The binder covers a mostly helical surface of nucleoside deoxyribosyltransferase, where nonpolar side chains lie among several arginines and a lysine, with loop and strand residues alongside. It is a minibinder of 70 residues. All structures and outcomes described here come from computation, and none has been measured in an experiment.

Target sequence: MKLYVAGPMTGYPRWNFDAFERGASALRSAGFDVVSPAEIDLAEGFDPDAPAELFTREHLIAALRRDFELVLQSDGVALLDGWRHSKGALAERAIARAAGIPARPVALWLADGPTVQEGSNK

Starting binder sequence: SEFSDAGLTPEERALTQLFLSAFRAARASDRPGVFITIDFESLIKRVLGEVTAQEAKELYERRAAIAKNQ

Each variant makes one mutation in the parent, meaning the best binder design up to that point.

## Phe19 to Ala

Phe19, in the binder's first helix, rests against the target's Ile95 and Ala98. Does the Phe19 to Ala variant hold on to the target more tightly?

Prediction: Seemingly yes, and it becomes the parent. Ala19 meets target Ala94, while binder Phe40 gains target Leu72 and Ile95, and binder Phe3 leaves target Pro105. Removing the ring may let both binder helices settle more snugly.

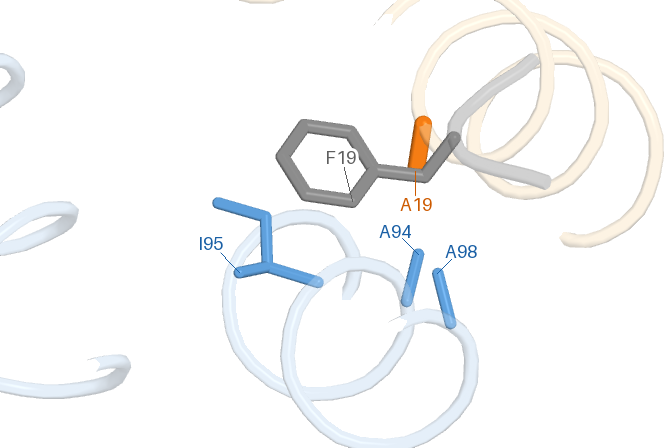
Phe19 to Ala beside target Ala94, Ile95 and Ala98, with the old side chain gray, the new one orange and target residues blue. These views use one predicted model apiece and draw its polar contacts as dashes; the discussion ignores those that don't recur across predictions.

## Glu50 to Gln

Glu50, in a binder loop, forms a salt bridge with target Arg57. How does Glu50 to Gln rate as a change to binding?

Prediction: Neutral, most likely, so Glu50 stays. Gln50 hydrogen-bonds to the same arginine, which may replace much of the ion pair. Elsewhere, binder Glu12 gains a salt bridge to target Arg93, and binder Phe23 loses target Ile95.

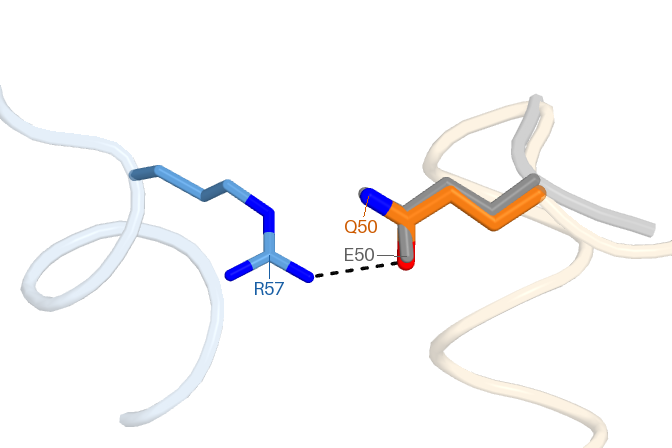
Glu50 to Gln beside target Arg57.

## Ala19 to Leu

The binder's Ala19 sits against target Ala94. Is the Ala19 to Leu variant affinity-enhancing, affinity-reducing or neutral?

Prediction: Affinity-reducing, and Ala19 is retained. The variant has no reliable modelled placement, so its contacts cannot be read. Since leucine and phenylalanine both fare worse than alanine, space here is probably limited.

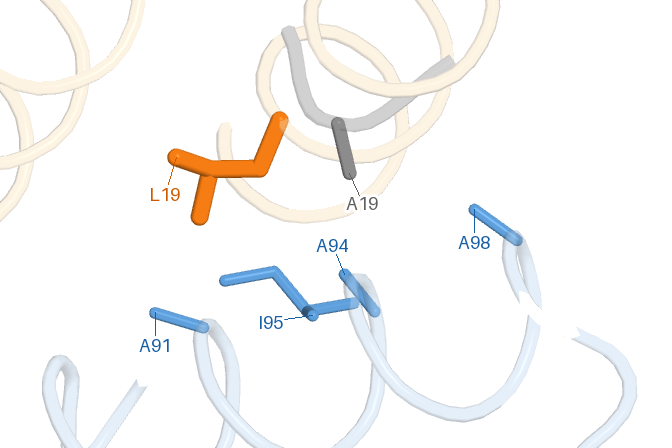
Ala19 to Leu with target Ala91, Ala94, Ile95 and Ala98.

## Leu20 to Arg

Leu20, in the binder's first helix, lies against target Ala98. Does the Leu20 to Arg variant grip the target more tightly?

Prediction: Seemingly yes, and the mutation is carried forward. Arg20 only grazes Ala98, but binder Glu2 gains a backbone hydrogen bond to target Arg97, contact with Pro102 and a salt bridge to Arg104. The benefit may therefore be indirect, arising in the binder's N-terminal loop.

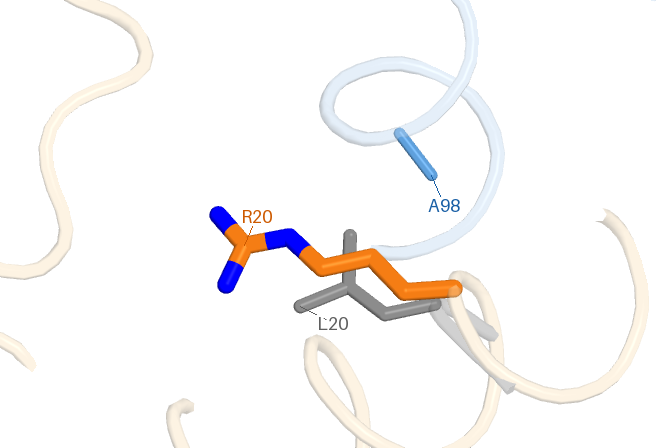
Leu20 to Arg beside target Ala98.

## Val47 to Ile

Val47, in the binder's second helix, touches target Leu64 and Lys87. How does Val47 to Ile rate for binding?

Prediction: Neutral, most likely, and the parent is unchanged. Ile47 meets target Phe68 and Ala91 instead, and binder Arg20 settles against target Ala98. Trading one set of nonpolar contacts for another seems to bring no net gain.

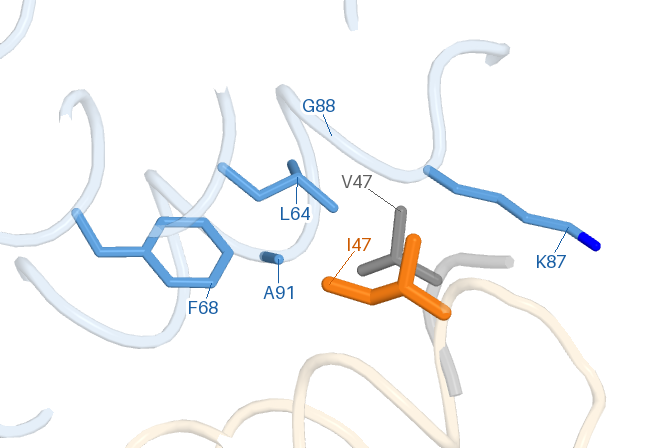
Val47 to Ile among target Leu64, Phe68, Lys87, Gly88 and Ala91.

## Glu12 to Val

Glu12, in the binder's first helix, leans on target Leu90. Is Glu12 to Val expected to enhance affinity, reduce it or leave it alone?

Prediction: Strongly affinity-reducing, so Glu12 stays. Val12 still touches Leu90, but the N-terminal loop rearranges. Binder Glu2 loses its bonds to target Arg97 and Arg104, and binder Phe3 moves from target Arg97 to Arg93, Pro105 and Leu108. Glutamate may help position the binder beside this arginine-rich region.

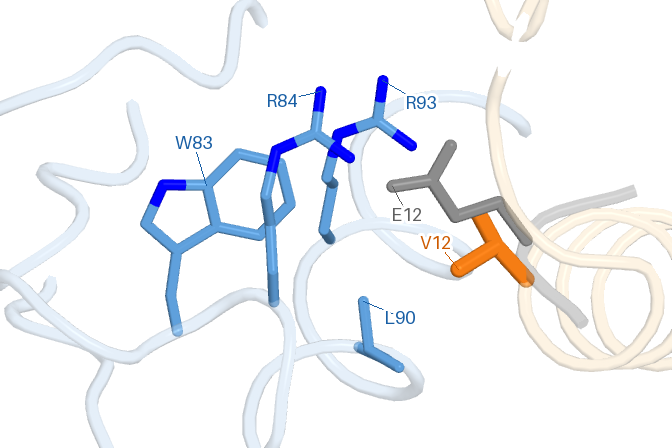
Glu12 to Val with target Trp83, Arg84, Leu90 and Arg93.

## Glu12 to Lys

The parent's Glu12 places a negative side chain against target Leu90. Does the charge-reversed Glu12 to Lys variant hold on more tightly?

Prediction: Seemingly not; its grip loosens greatly, and it is set aside. No dependable bound arrangement emerges. Repulsion from target Arg84 and Arg93 is plausible, though the poor result with uncharged valine suggests that losing glutamate is costly in itself.

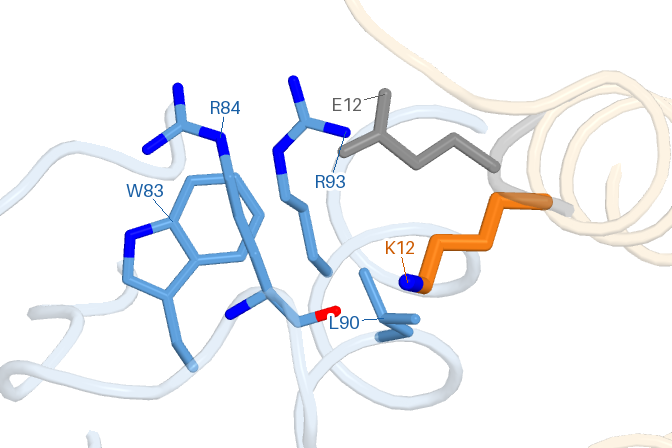
Glu12 to Lys, with the variant laid onto the parent's pose, near target Trp83, Arg84, Leu90 and Arg93.

## Leu43 to Val

Leu43, in the binder's second helix, nestles against target Phe68 and Ile95. How does Leu43 to Val rate as a change to binding?

Prediction: Neutral, most likely, and Leu43 remains. The shorter valine keeps Phe68 but no longer reaches Ile95, which suggests that this position can spare the latter contact.

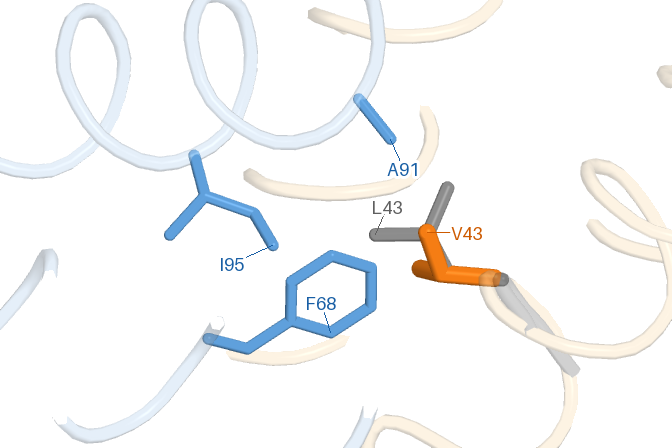
Leu43 to Val beside target Phe68, Ala91 and Ile95.

## Ser4 to Asp

Ser4, in the binder's N-terminal loop, makes a backbone hydrogen bond to target Arg97. Is the Ser4 to Asp variant affinity-enhancing, affinity-reducing or neutral?

Prediction: Affinity-reducing by a wide margin, so Ser4 is kept. Asp4 merely brushes target Arg93 and Arg97, and binder Glu2 loses target Arg97, Pro102 and Arg104. Although an acid might seem suited to these arginines, it probably disturbs the loop shape that their contacts require.

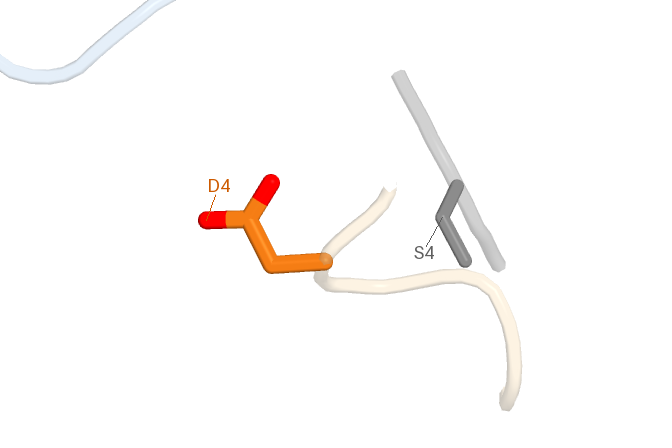
Ser4 to Asp, with the parent laid onto the new pose and no target residue near enough to draw.

## Thr37 to Asn

Thr37, in the binder's second helix, has no consistent contact with the target. Does the Thr37 to Asn variant bind more tightly?

Prediction: Seemingly not; its grip loosens, and Thr37 stays. Asn37 has no consistent target partner either, so the contacts do not explain the loss.

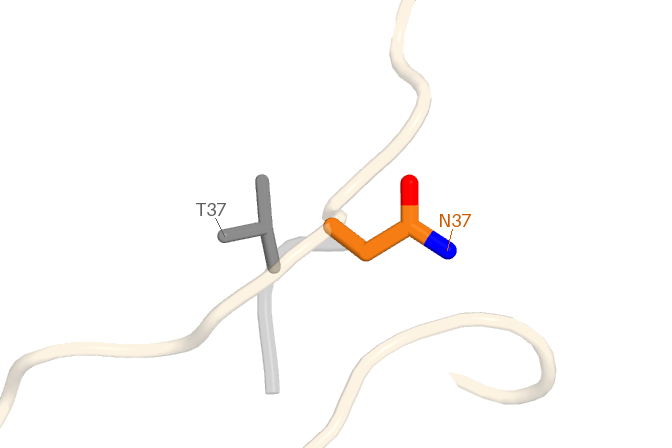
Thr37 to Asn, with the parent overlaid on the new pose and no target residue close enough to show.

## Arg46 to Tyr

Arg46, in the binder's second helix, holds its positive charge close to that of target Lys87. How does Arg46 to Tyr rate for binding?

Prediction: Beneficial, most likely, and this variant becomes the parent. Tyr46 lies against Lys87, probably replacing repulsion with packing along the lysine's carbon chain. Binder Asp5 gains a salt bridge to target Arg97, while binder Arg20 nears that same positive charge and meets target Ala98. Binder Glu12, Phe23 and Ile44 lose contact with target Leu90, Ala98 and Phe68, respectively.

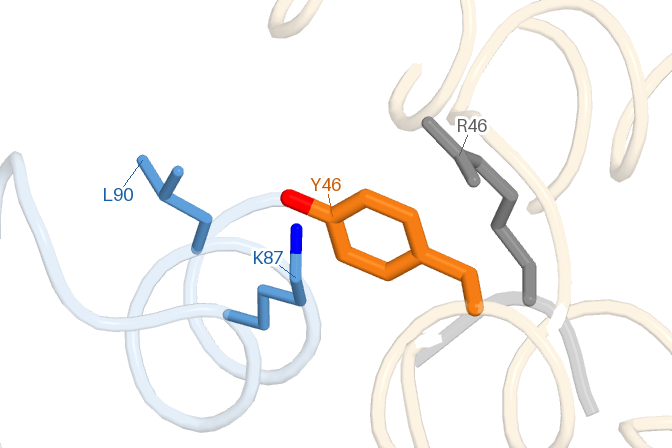
Arg46 to Tyr beside target Lys87 and Leu90.

## Lys45 to Tyr

Lys45, on the same binder helix, sits near the like charge of target Arg57. Does Lys45 to Tyr enhance affinity, reduce it or leave it alone?

Prediction: Neutral, so Lys45 remains. Tyr45 hardly reaches Arg57. Removing a like charge may count for little when the replacement finds nothing substantial to rest on.

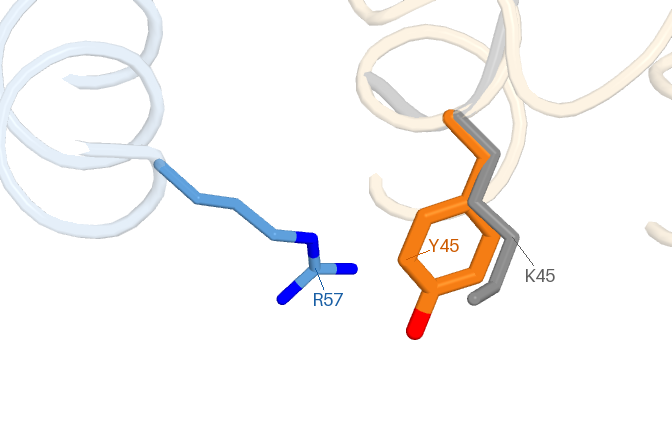
Lys45 to Tyr beside target Arg57.

## Tyr46 to Phe

The parent's Tyr46 rests on target Lys87. Does the Tyr46 to Phe variant hold on to the target more tightly?

Prediction: Seemingly not; its grip stays similar, and Tyr46 is retained. Phe46 touches target Lys87 and Leu90. The hydroxyl appears dispensable, consistent with an uncharged ring being the useful feature here.

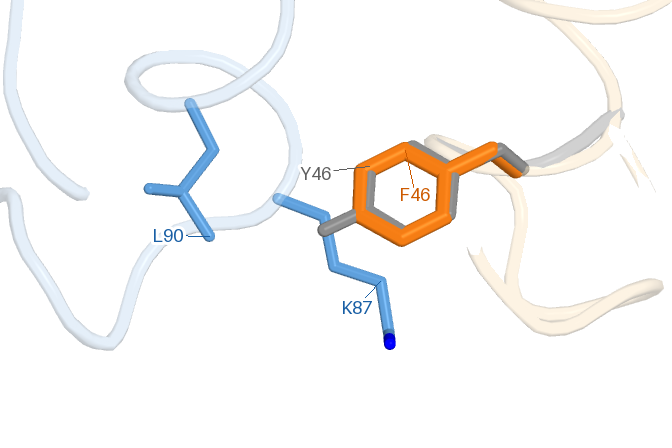
Tyr46 to Phe with target Lys87 and Leu90.

## Phe40 to Tyr

Phe40, in the binder's second helix, contacts target Phe68, Leu72 and Ile95. How does Phe40 to Tyr rate as a change to binding?

Prediction: Neutral, most likely, and Phe40 stays. Tyr40 keeps Phe68 and both touches and hydrogen-bonds to target Glu69, while binder Phe23 regains target Ala98. These gains may only offset the lost packing with Leu72 and Ile95.

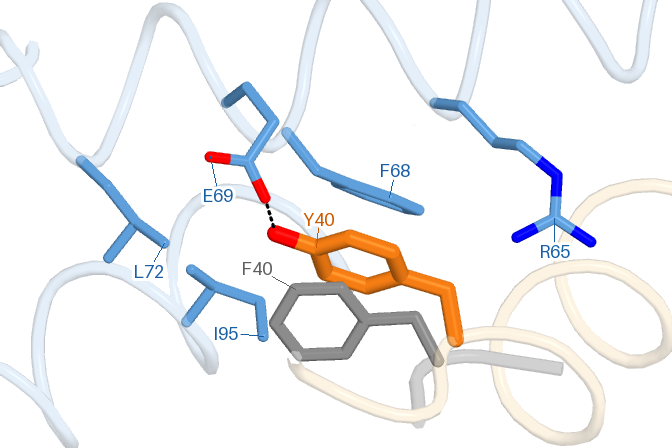
Phe40 to Tyr among target Arg65, Phe68, Glu69, Leu72 and Ile95.

## Ile44 to Tyr

Ile44, a turn further along the binder helix, lies against target Ile61, Leu64 and Arg65. Is the Ile44 to Tyr variant affinity-enhancing, affinity-reducing or neutral?

Prediction: Neutral, leaving the parent as it is. Tyr44 keeps those partners and adds target Phe68. Binder Phe23 gains target Ala98, but binder Phe40 loses target Leu72, so the larger ring seems to redistribute packing without improving it.

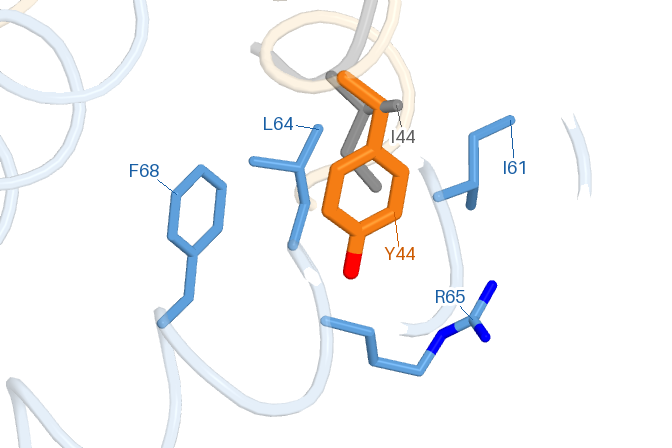
Ile44 to Tyr with target Ile61, Leu64, Arg65 and Phe68.

## Asp39 to Met

Asp39, in the binder's second helix, makes no lasting contact with the target. Does the Asp39 to Met variant grip more tightly?

Prediction: Seemingly yes, and it becomes the parent. Met39 reaches target Ile95, a nonpolar partner that probably suits a long, flexible hydrophobic side chain better than a short acid. Binder Glu12 and Phe23 regain target Leu90 and Ala98, respectively. The improvement comes even though binder Ala19 leaves target Ala94, and binder Asp5 and Glu12 lose their salt bridges to target Arg97 and Arg93.

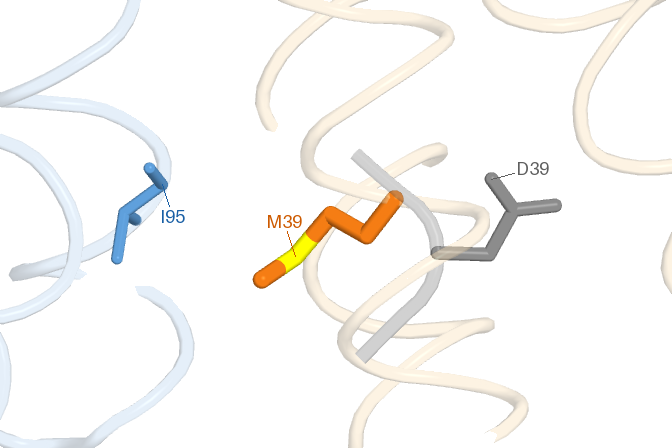
Asp39 to Met beside target Ile95.

## Leu15 to Phe

Leu15, in the binder's first helix, presses against target Leu90. How does Leu15 to Phe rate for binding?

Prediction: Harmful, most likely, so Leu15 is kept. Phe15 touches target Leu90 and Ala94, binder Glu41 gains a salt bridge to target Arg65, and binder Ile44 meets target Phe68. These added contacts do not account for the decline, though the ring may be too bulky to sit comfortably.

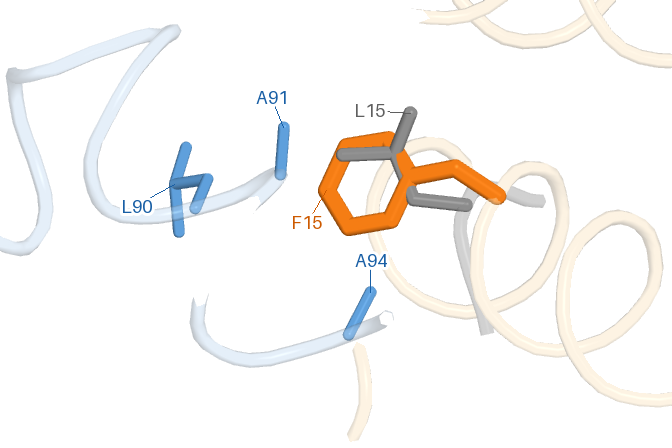
Leu15 to Phe with target Leu90, Ala91 and Ala94.

## Leu48 to Gln

Leu48, late in the binder's second helix, covers target Arg57, Leu60 and Ile61. Is the Leu48 to Gln variant affinity-enhancing, affinity-reducing or neutral?

Prediction: Neutral, and Leu48 stays. Gln48 only skims those residues, while binder Glu12 regains its salt bridge to target Arg93. Either the packing here contributes little or the distant gain makes up for it.

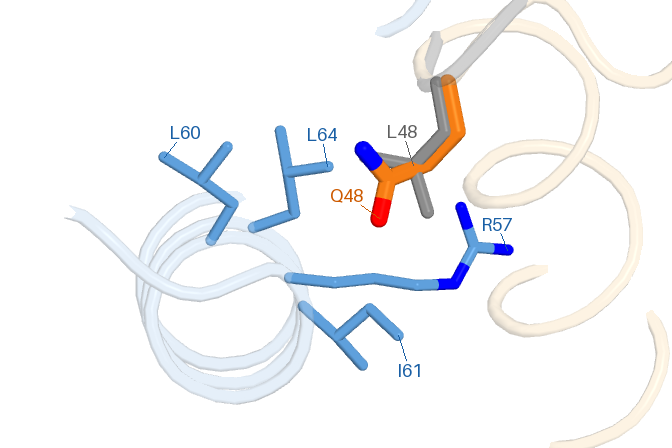
Leu48 to Gln among target Arg57, Leu60, Ile61 and Leu64.

## What does this target want from a binder?

The best design combines Phe19 to Ala, Leu20 to Arg, Asp39 to Met and Arg46 to Tyr. It is predicted to bind far better than the starting design, and its interface is modelled with confidence.

Final binder sequence: SEFSDAGLTPEERALTQLARSAFRAARASDRPGVFITIMFESLIKYVLGEVTAQEAKELYERRAAIAKNQ

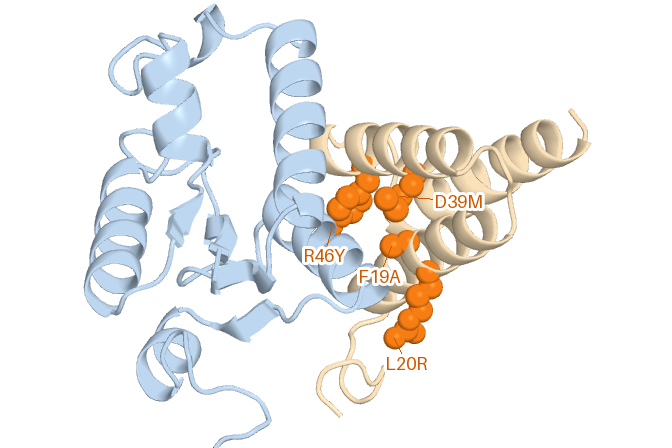
The whole final complex, with the target pale blue, the binder pale orange and the side chains that differ from the start as orange spheres.

The predictions favor a nonpolar face on the binder's second helix, where Met39, Phe40, Leu43, Ile44 and Val47 cover the target patch around Leu64, Phe68 and Ile95. Methionine is preferred to aspartate at binder position 39, and an uncharged aromatic ring to arginine at 46, opposite target Lys87. The substitutions tried at binder positions 40, 43, 44, 45, 47, 48 and 50 make little predicted difference.

On the binder's first helix, the predictions favor glutamate at 12 and leucine at 15 against target Leu90, a small alanine at 19, and arginine over leucine at 20. Binder Phe23 adds packing on target Leu72, Ala98 and Ala99, though no variant tests it. In the N-terminal loop, binder Glu2, Phe3 and Ser4 make backbone hydrogen bonds to target Arg97, and Glu2 pairs with target Arg104.

The binder changes to avoid, by these predictions, are extra bulk at 15 or 19, asparagine at 37 and, above all, valine or lysine at 12 and aspartate at 4.